The target was the DUF4817 domain-containing protein from Rotaria sordida.

Target sequence: MSKSFRLSLREKTEIVKWYVIHQNAAEVARQFQNRFDRTPPTSKNILSLIRKYYFIHRETSINILSELINYAIVTTHYTLDTEDQLQSRRKLSKGTRIQIQFVCENHPSIIILIETLYLPDESSPIFEKIKKLCRTIFSNKHRIFAWGDVEQQLSKFYQYNLFNEDDI

Starting minibinder sequence: MSFDDELDAAFERYEDLFDAEFRERARRRVKEIFRAEGVPASSVSEEFSALLPLLIEARDRGDDAIDKLSVYRPK

All structures and effects on binding described here were predicted by computation, and none was measured.

## Mutant 1

Changing the binder's Ile33 to Leu was predicted to be neutral. Neither side chain made steady contact with the target from this position in helix 2, which probably explains why one branched hydrocarbon could replace another. The starting design remained the parent.

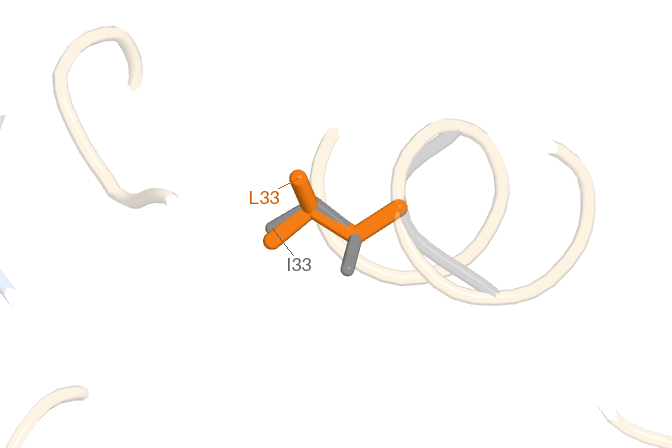
Ile33 to Leu, with the old binder overlaid on the new pose, the old side chain gray and the new one orange; target residues, blue in the close-ups, are too distant to appear here. The close-ups each come from a single predicted structure, whose polar contacts are dashed; the text counts only contacts that most of the models share.

## Mutant 2

Tyr72 to Gln, in the binder's strand, was predicted to be neutral and was not retained. The tyrosine had touched the target's Val150, Glu151 and Ile168, hydrogen bonding to the last two. Glutamine kept only the Val150 contact and the backbone hydrogen bond to target Ile144, suggesting that strand pairing mattered more here than the aromatic ring.

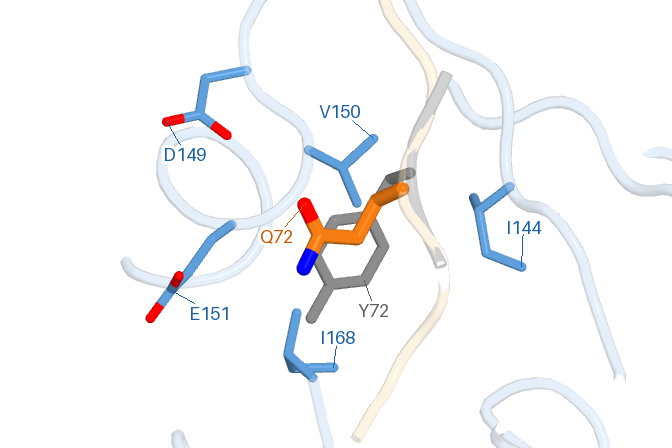
Tyr72 to Gln, with target Ile144, Val150, Glu151 and Ile168.

## Mutant 3

Together, Ser49 to Arg and Ser70 to Ala were predicted to be beneficial, and this mutant became the parent. In helix 3, Ser49 had grazed target Val103, whereas arginine just reached the oppositely charged target Glu105. In the strand, Ala70 gave up the serine's side-chain hydrogen bonds to the backbone of target Ala146 and Gly148 but kept its main-chain pairing with Ala146. Those hydroxyl bonds appeared dispensable, although neither edit could be credited alone.

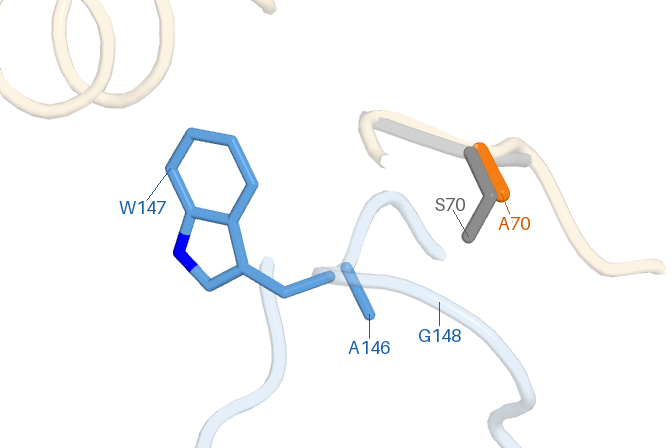
Ser70 to Ala, with target Ala146, Trp147 and Gly148.

## Mutant 4

A deleterious effect was predicted for Leu17 to Met with Arg73 to Trp, so the parent stood. In helix 1, methionine lost the leucine's faint contact with target Arg6. Just beyond the strand, Trp73 replaced a positive charge near target Arg143 and lay against the target's Lys141, His142 and Arg143. These new contacts may have been offset by the loss of a salt bridge between binder Glu37 and that arginine.

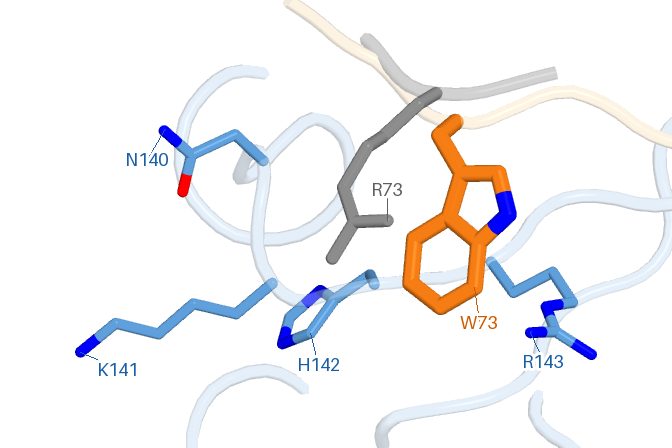
Arg73 to Trp, with target Asn140, Lys141, His142 and Arg143.

## Mutant 5

Glu37 to Gln and Lys75 to Leu were jointly predicted to be deleterious and were discarded. The helix 2 glutamate had formed a salt bridge with target Arg143, which the uncharged glutamine reduced to a hydrogen bond. At the C-terminus, leucine touched target Ile168 as lysine had. The missing charge pair was a plausible cause, though it was not tested separately.

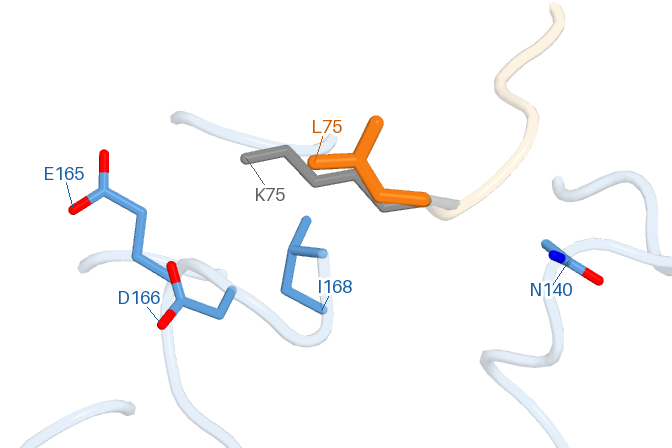
Lys75 to Leu, with target Asn140, Glu165, Asp166 and Ile168.

## Mutant 6

The combination of Leu51 to Ala and Ala65 to Arg was predicted to be strongly beneficial and supplied the new parent. Although smaller, Ala51 in helix 3 still touched target Phe145, and binder Phe34 now reached that ring too. In the loop before the strand, Ala65 had only brushed target Trp147; arginine rested against it, while binder Arg61 lost contact with it. Trimming position 51 may have made room around the phenylalanine, and arginine's long, cationic side chain suits an indole ring, but their contributions could not be separated.

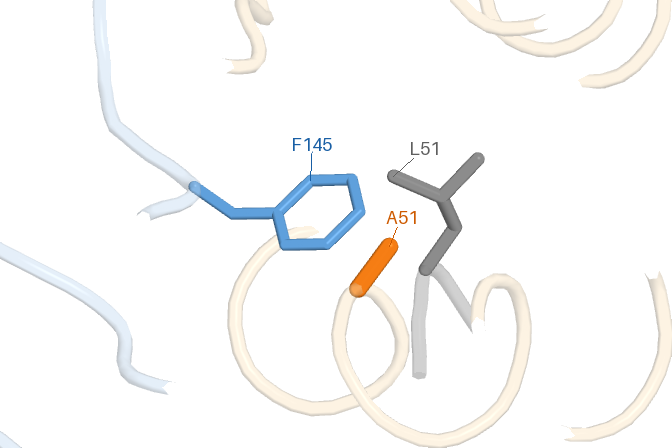
Leu51 to Ala, with target Phe145.

## Mutant 7

Asp16 to Tyr with Ala51 to Met was predicted to be strongly deleterious, and both edits were dropped. In helix 1, where aspartate had made no steady contact, tyrosine leaned against target His22 and hydrogen bonded to its backbone. Met51 still touched target Phe145, but binder Phe34 no longer did. Phe34 had also lacked this contact alongside Leu51, consistent with larger side chains crowding the site, although Tyr16 may have shared responsibility.

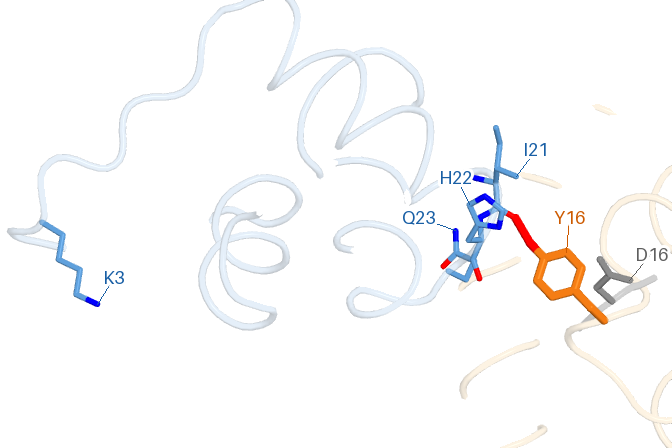
Asp16 to Tyr, with target Lys3, Ile21, His22 and Gln23.

## Mutant 8

For Glu15 to Tyr and Glu57 to Trp, the prediction was strongly deleterious, leaving the parent unchanged. Position 15, in helix 1, had no steady target contact in either form. Trp57, in helix 3, kept the glutamate's contact with target Trp147 and removed a negative charge near target Asp81. These local changes did not explain the outcome, but elsewhere binder Glu37 lost its salt bridge to target Arg143.

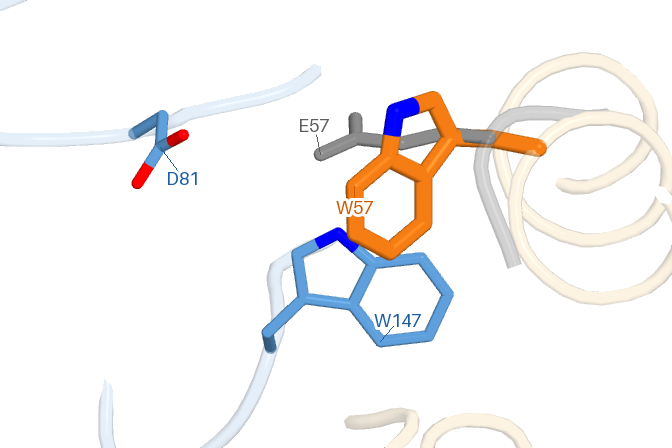
Glu57 to Trp, with target Asp81 and Trp147.

## Mutant 9

Arg73 to Lys and Pro74 to Asn, neighbors in the binder's tail, were predicted to be strongly deleterious as a pair and were not kept. Lysine remained near the like-charged target Arg143 but lost the arginine's hydrogen bond to the backbone of target Asn140. Proline had nestled among the target's Phe138, Ser139, Ile144 and Ile168. Asparagine still touched Ile168, now reached Asn140, and hydrogen bonded to the backbone of target Phe138 and Asp167. A flexible, polar residue may have suited this largely hydrophobic site less well than the rigid ring.

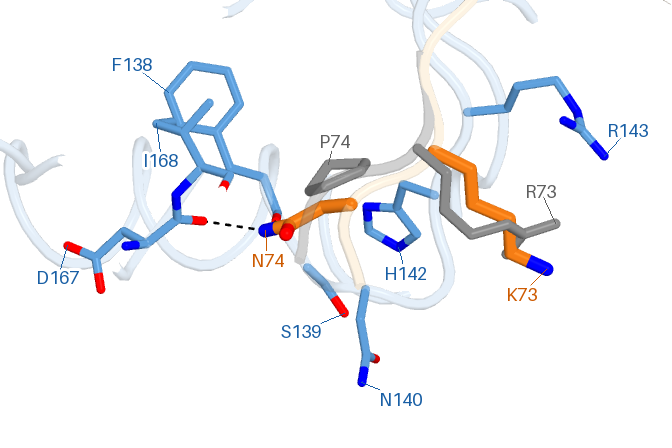
Pro74 to Asn and Arg73 to Lys, with target Phe138, Ser139, Asn140, Arg143, Asp167 and Ile168.

## Mutant 10

Pairing Glu46 to Lys with Arg73 to Leu was predicted to be deleterious, so neither was carried forward. Lys46, in helix 3, kept the glutamate's contact with target His77 and added one with target Glu105. Leu73 touched target Arg143 but lost the hydrogen bond to target Asn140, and the binder's Glu37 salt bridge disappeared. Both charge changes looked locally sensible, yet they apparently failed to offset the lost polar interactions.

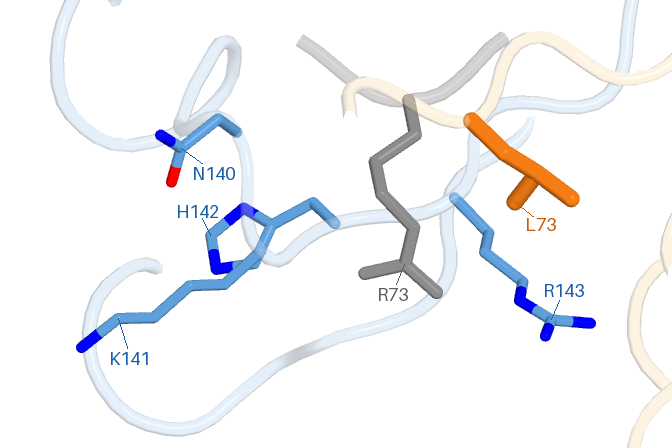
Arg73 to Leu, with target Asn140, Lys141, His142 and Arg143.

## Mutant 11

Ala50 to Lys, combined with Lys68 to Val, was predicted to be strongly deleterious, and the parent was retained. In helix 3, Ala50 had sat against the target's His77 and Phe145; lysine kept only His77, and the binder shifted on the target. Val68, just before the strand, preserved the backbone hydrogen bond to target Gly148. The likelier problem was therefore a long, charged side chain where the helix approached the target closely.

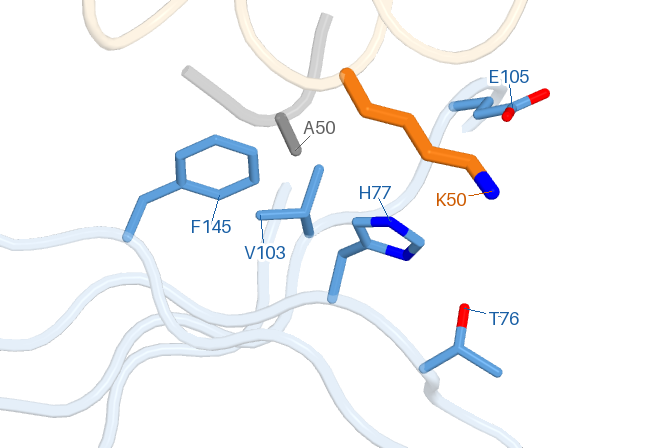
Ala50 to Lys, with target His77, Val103, Glu105 and Phe145.

## Mutant 12

A strongly deleterious effect was predicted for Leu54 to Phe with Lys75 to Leu, and the mutant was set aside. Phe54, in helix 3, touched the same target residues as leucine (Thr79, Phe145, Ala146 and Trp147), but binder Ala58 lost contact with Trp147, perhaps displaced by the larger ring. In this parent, Lys75 had formed a salt bridge with target Glu151 and hydrogen bonds to the backbone of target Glu165 and Ile168. Leucine merely rested against Ile168, so either edit could have been costly.

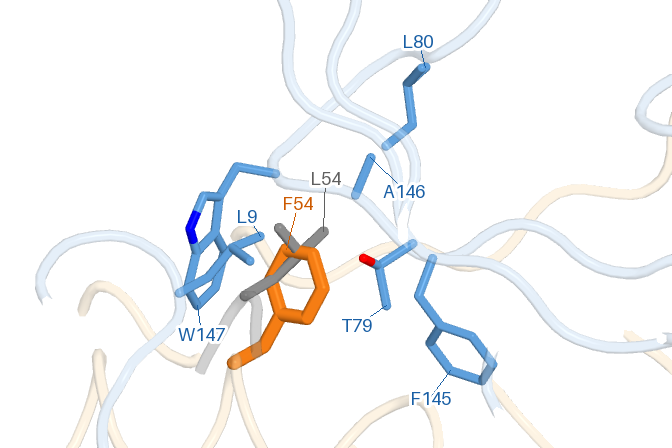
Leu54 to Phe, with target Thr79, Phe145, Ala146 and Trp147.

## Mutant 13

On its own, Ala50 to Gly was predicted to be beneficial, and it was adopted into the parent. Where alanine had pressed against the target's His77 and Phe145, glycine only skimmed them, along with target Thr79 and Val103. Binder Pro53 gained contacts with Thr79 and Val103, and binder Leu17 with target Gln23. Glycine usually destabilizes a helix, but removing the methyl group probably let helix 3 settle closer, in keeping with the result for lysine. The gain came even though binder Glu37 lost its salt bridge.

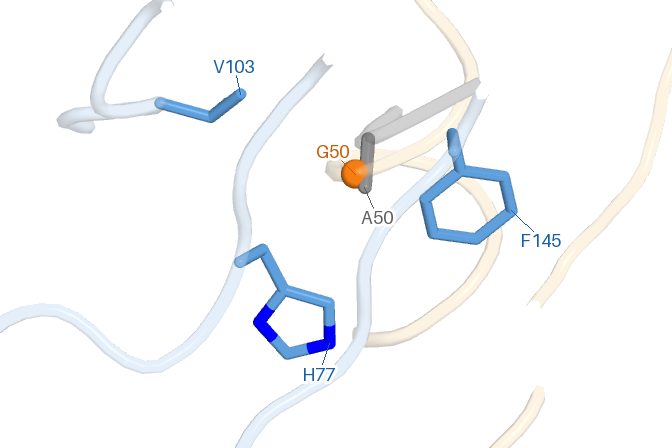
Ala50 to Gly, with target His77, Val103 and Phe145.

## Mutant 14

Leu17 to Ile and Ala58 to Tyr were together predicted to be deleterious and were not adopted. Isoleucine lost the leucine's contact with target Gln23 and only grazed target Met1. In helix 3, Tyr58 touched target Trp147 as alanine had, but binder Glu57 lost that ring and binder Ile56 lost Gln23. Either the altered branching or the added bulk may have disturbed the fit.

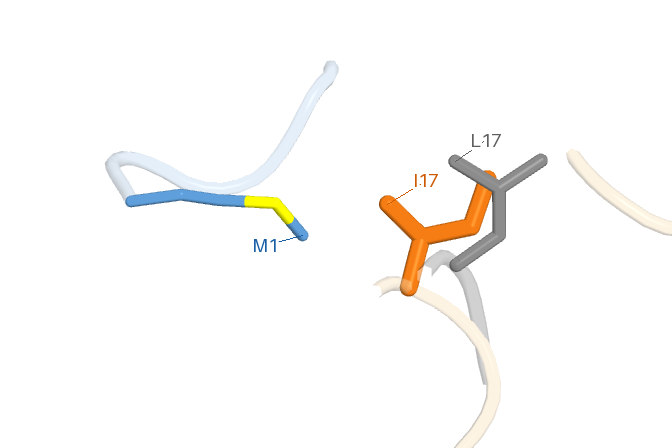
Leu17 to Ile, with the old binder overlaid on the new pose and target Met1 shown.

## Mutant 15

Leu54 to Glu with Arg73 to Asp was predicted to be strongly deleterious, and the parent stood. Glu54 still touched the target's Thr79, Phe145 and Trp147 and hydrogen bonded to the tryptophan, but lost target Ala146. Asp73 replaced a like-charge encounter with target Arg143 by a salt bridge, and binder Glu37 regained its own. The cost of placing a carboxylate among aromatic residues may have outweighed these gains, although every mutant that replaced Arg73 had fared worse than its parent.

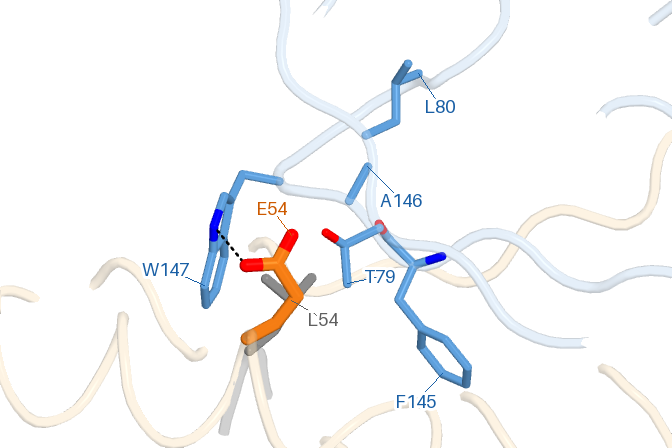
Leu54 to Glu, with target Thr79, Phe145, Ala146 and Trp147.

## What the predictions favored

The best design was mutant 13, which carried Ser49 to Arg, Ala50 to Gly, Leu51 to Ala, Ala65 to Arg and Ser70 to Ala. Its interface was modelled with confidence, and the edits together were predicted to be strongly beneficial relative to the start.

Final sequence: MSFDDELDAAFERYEDLFDAEFRERARRRVKEIFRAEGVPASSVSEEFRGALPLLIEARDRGDDRIDKLAVYRPK

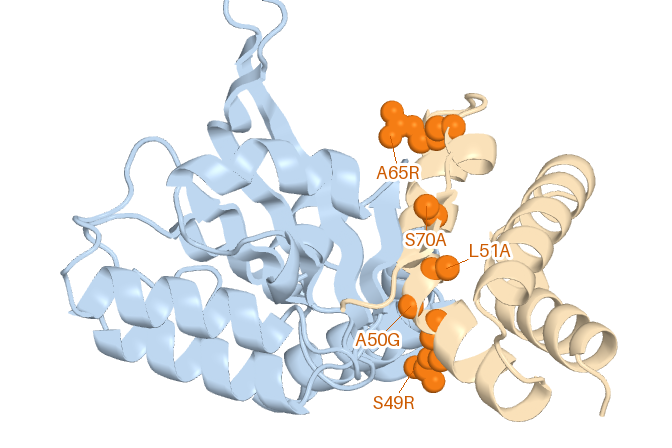
The final complex, with the target pale blue, the binder pale orange and side chains that differ from the start as orange spheres.

The predictions favored a binder that paired its backbone with the target's Ile144, Ala146 and Gly148, through positions 72, 70 and 68, and enclosed the target's Phe145 and Trp147. The side chains of Ser70 and Tyr72 appeared dispensable. Around the target's rings, the preferred arrangement was glycine at binder position 50, alanine at 51 and 58, leucine at 54, phenylalanine at 34 and arginine at 65. At the margins, binder Glu47 and Arg49 formed salt bridges with target Arg143 and Glu105, while binder Pro74 occupied the hydrophobic site beside target Phe138.

The predictions argued against bulk at binder positions 50, 51, 57 and 58, an aromatic or charged residue at 54, and replacement of Leu17 or the Arg73, Pro74 and Lys75 tail. These cautions rested on paired edits, whereas the benefit of glycine at 50 was seen in isolation. Overall, a close fit of helix 3 against the target's strands appeared to count for more than added bulk or extra charge pairs.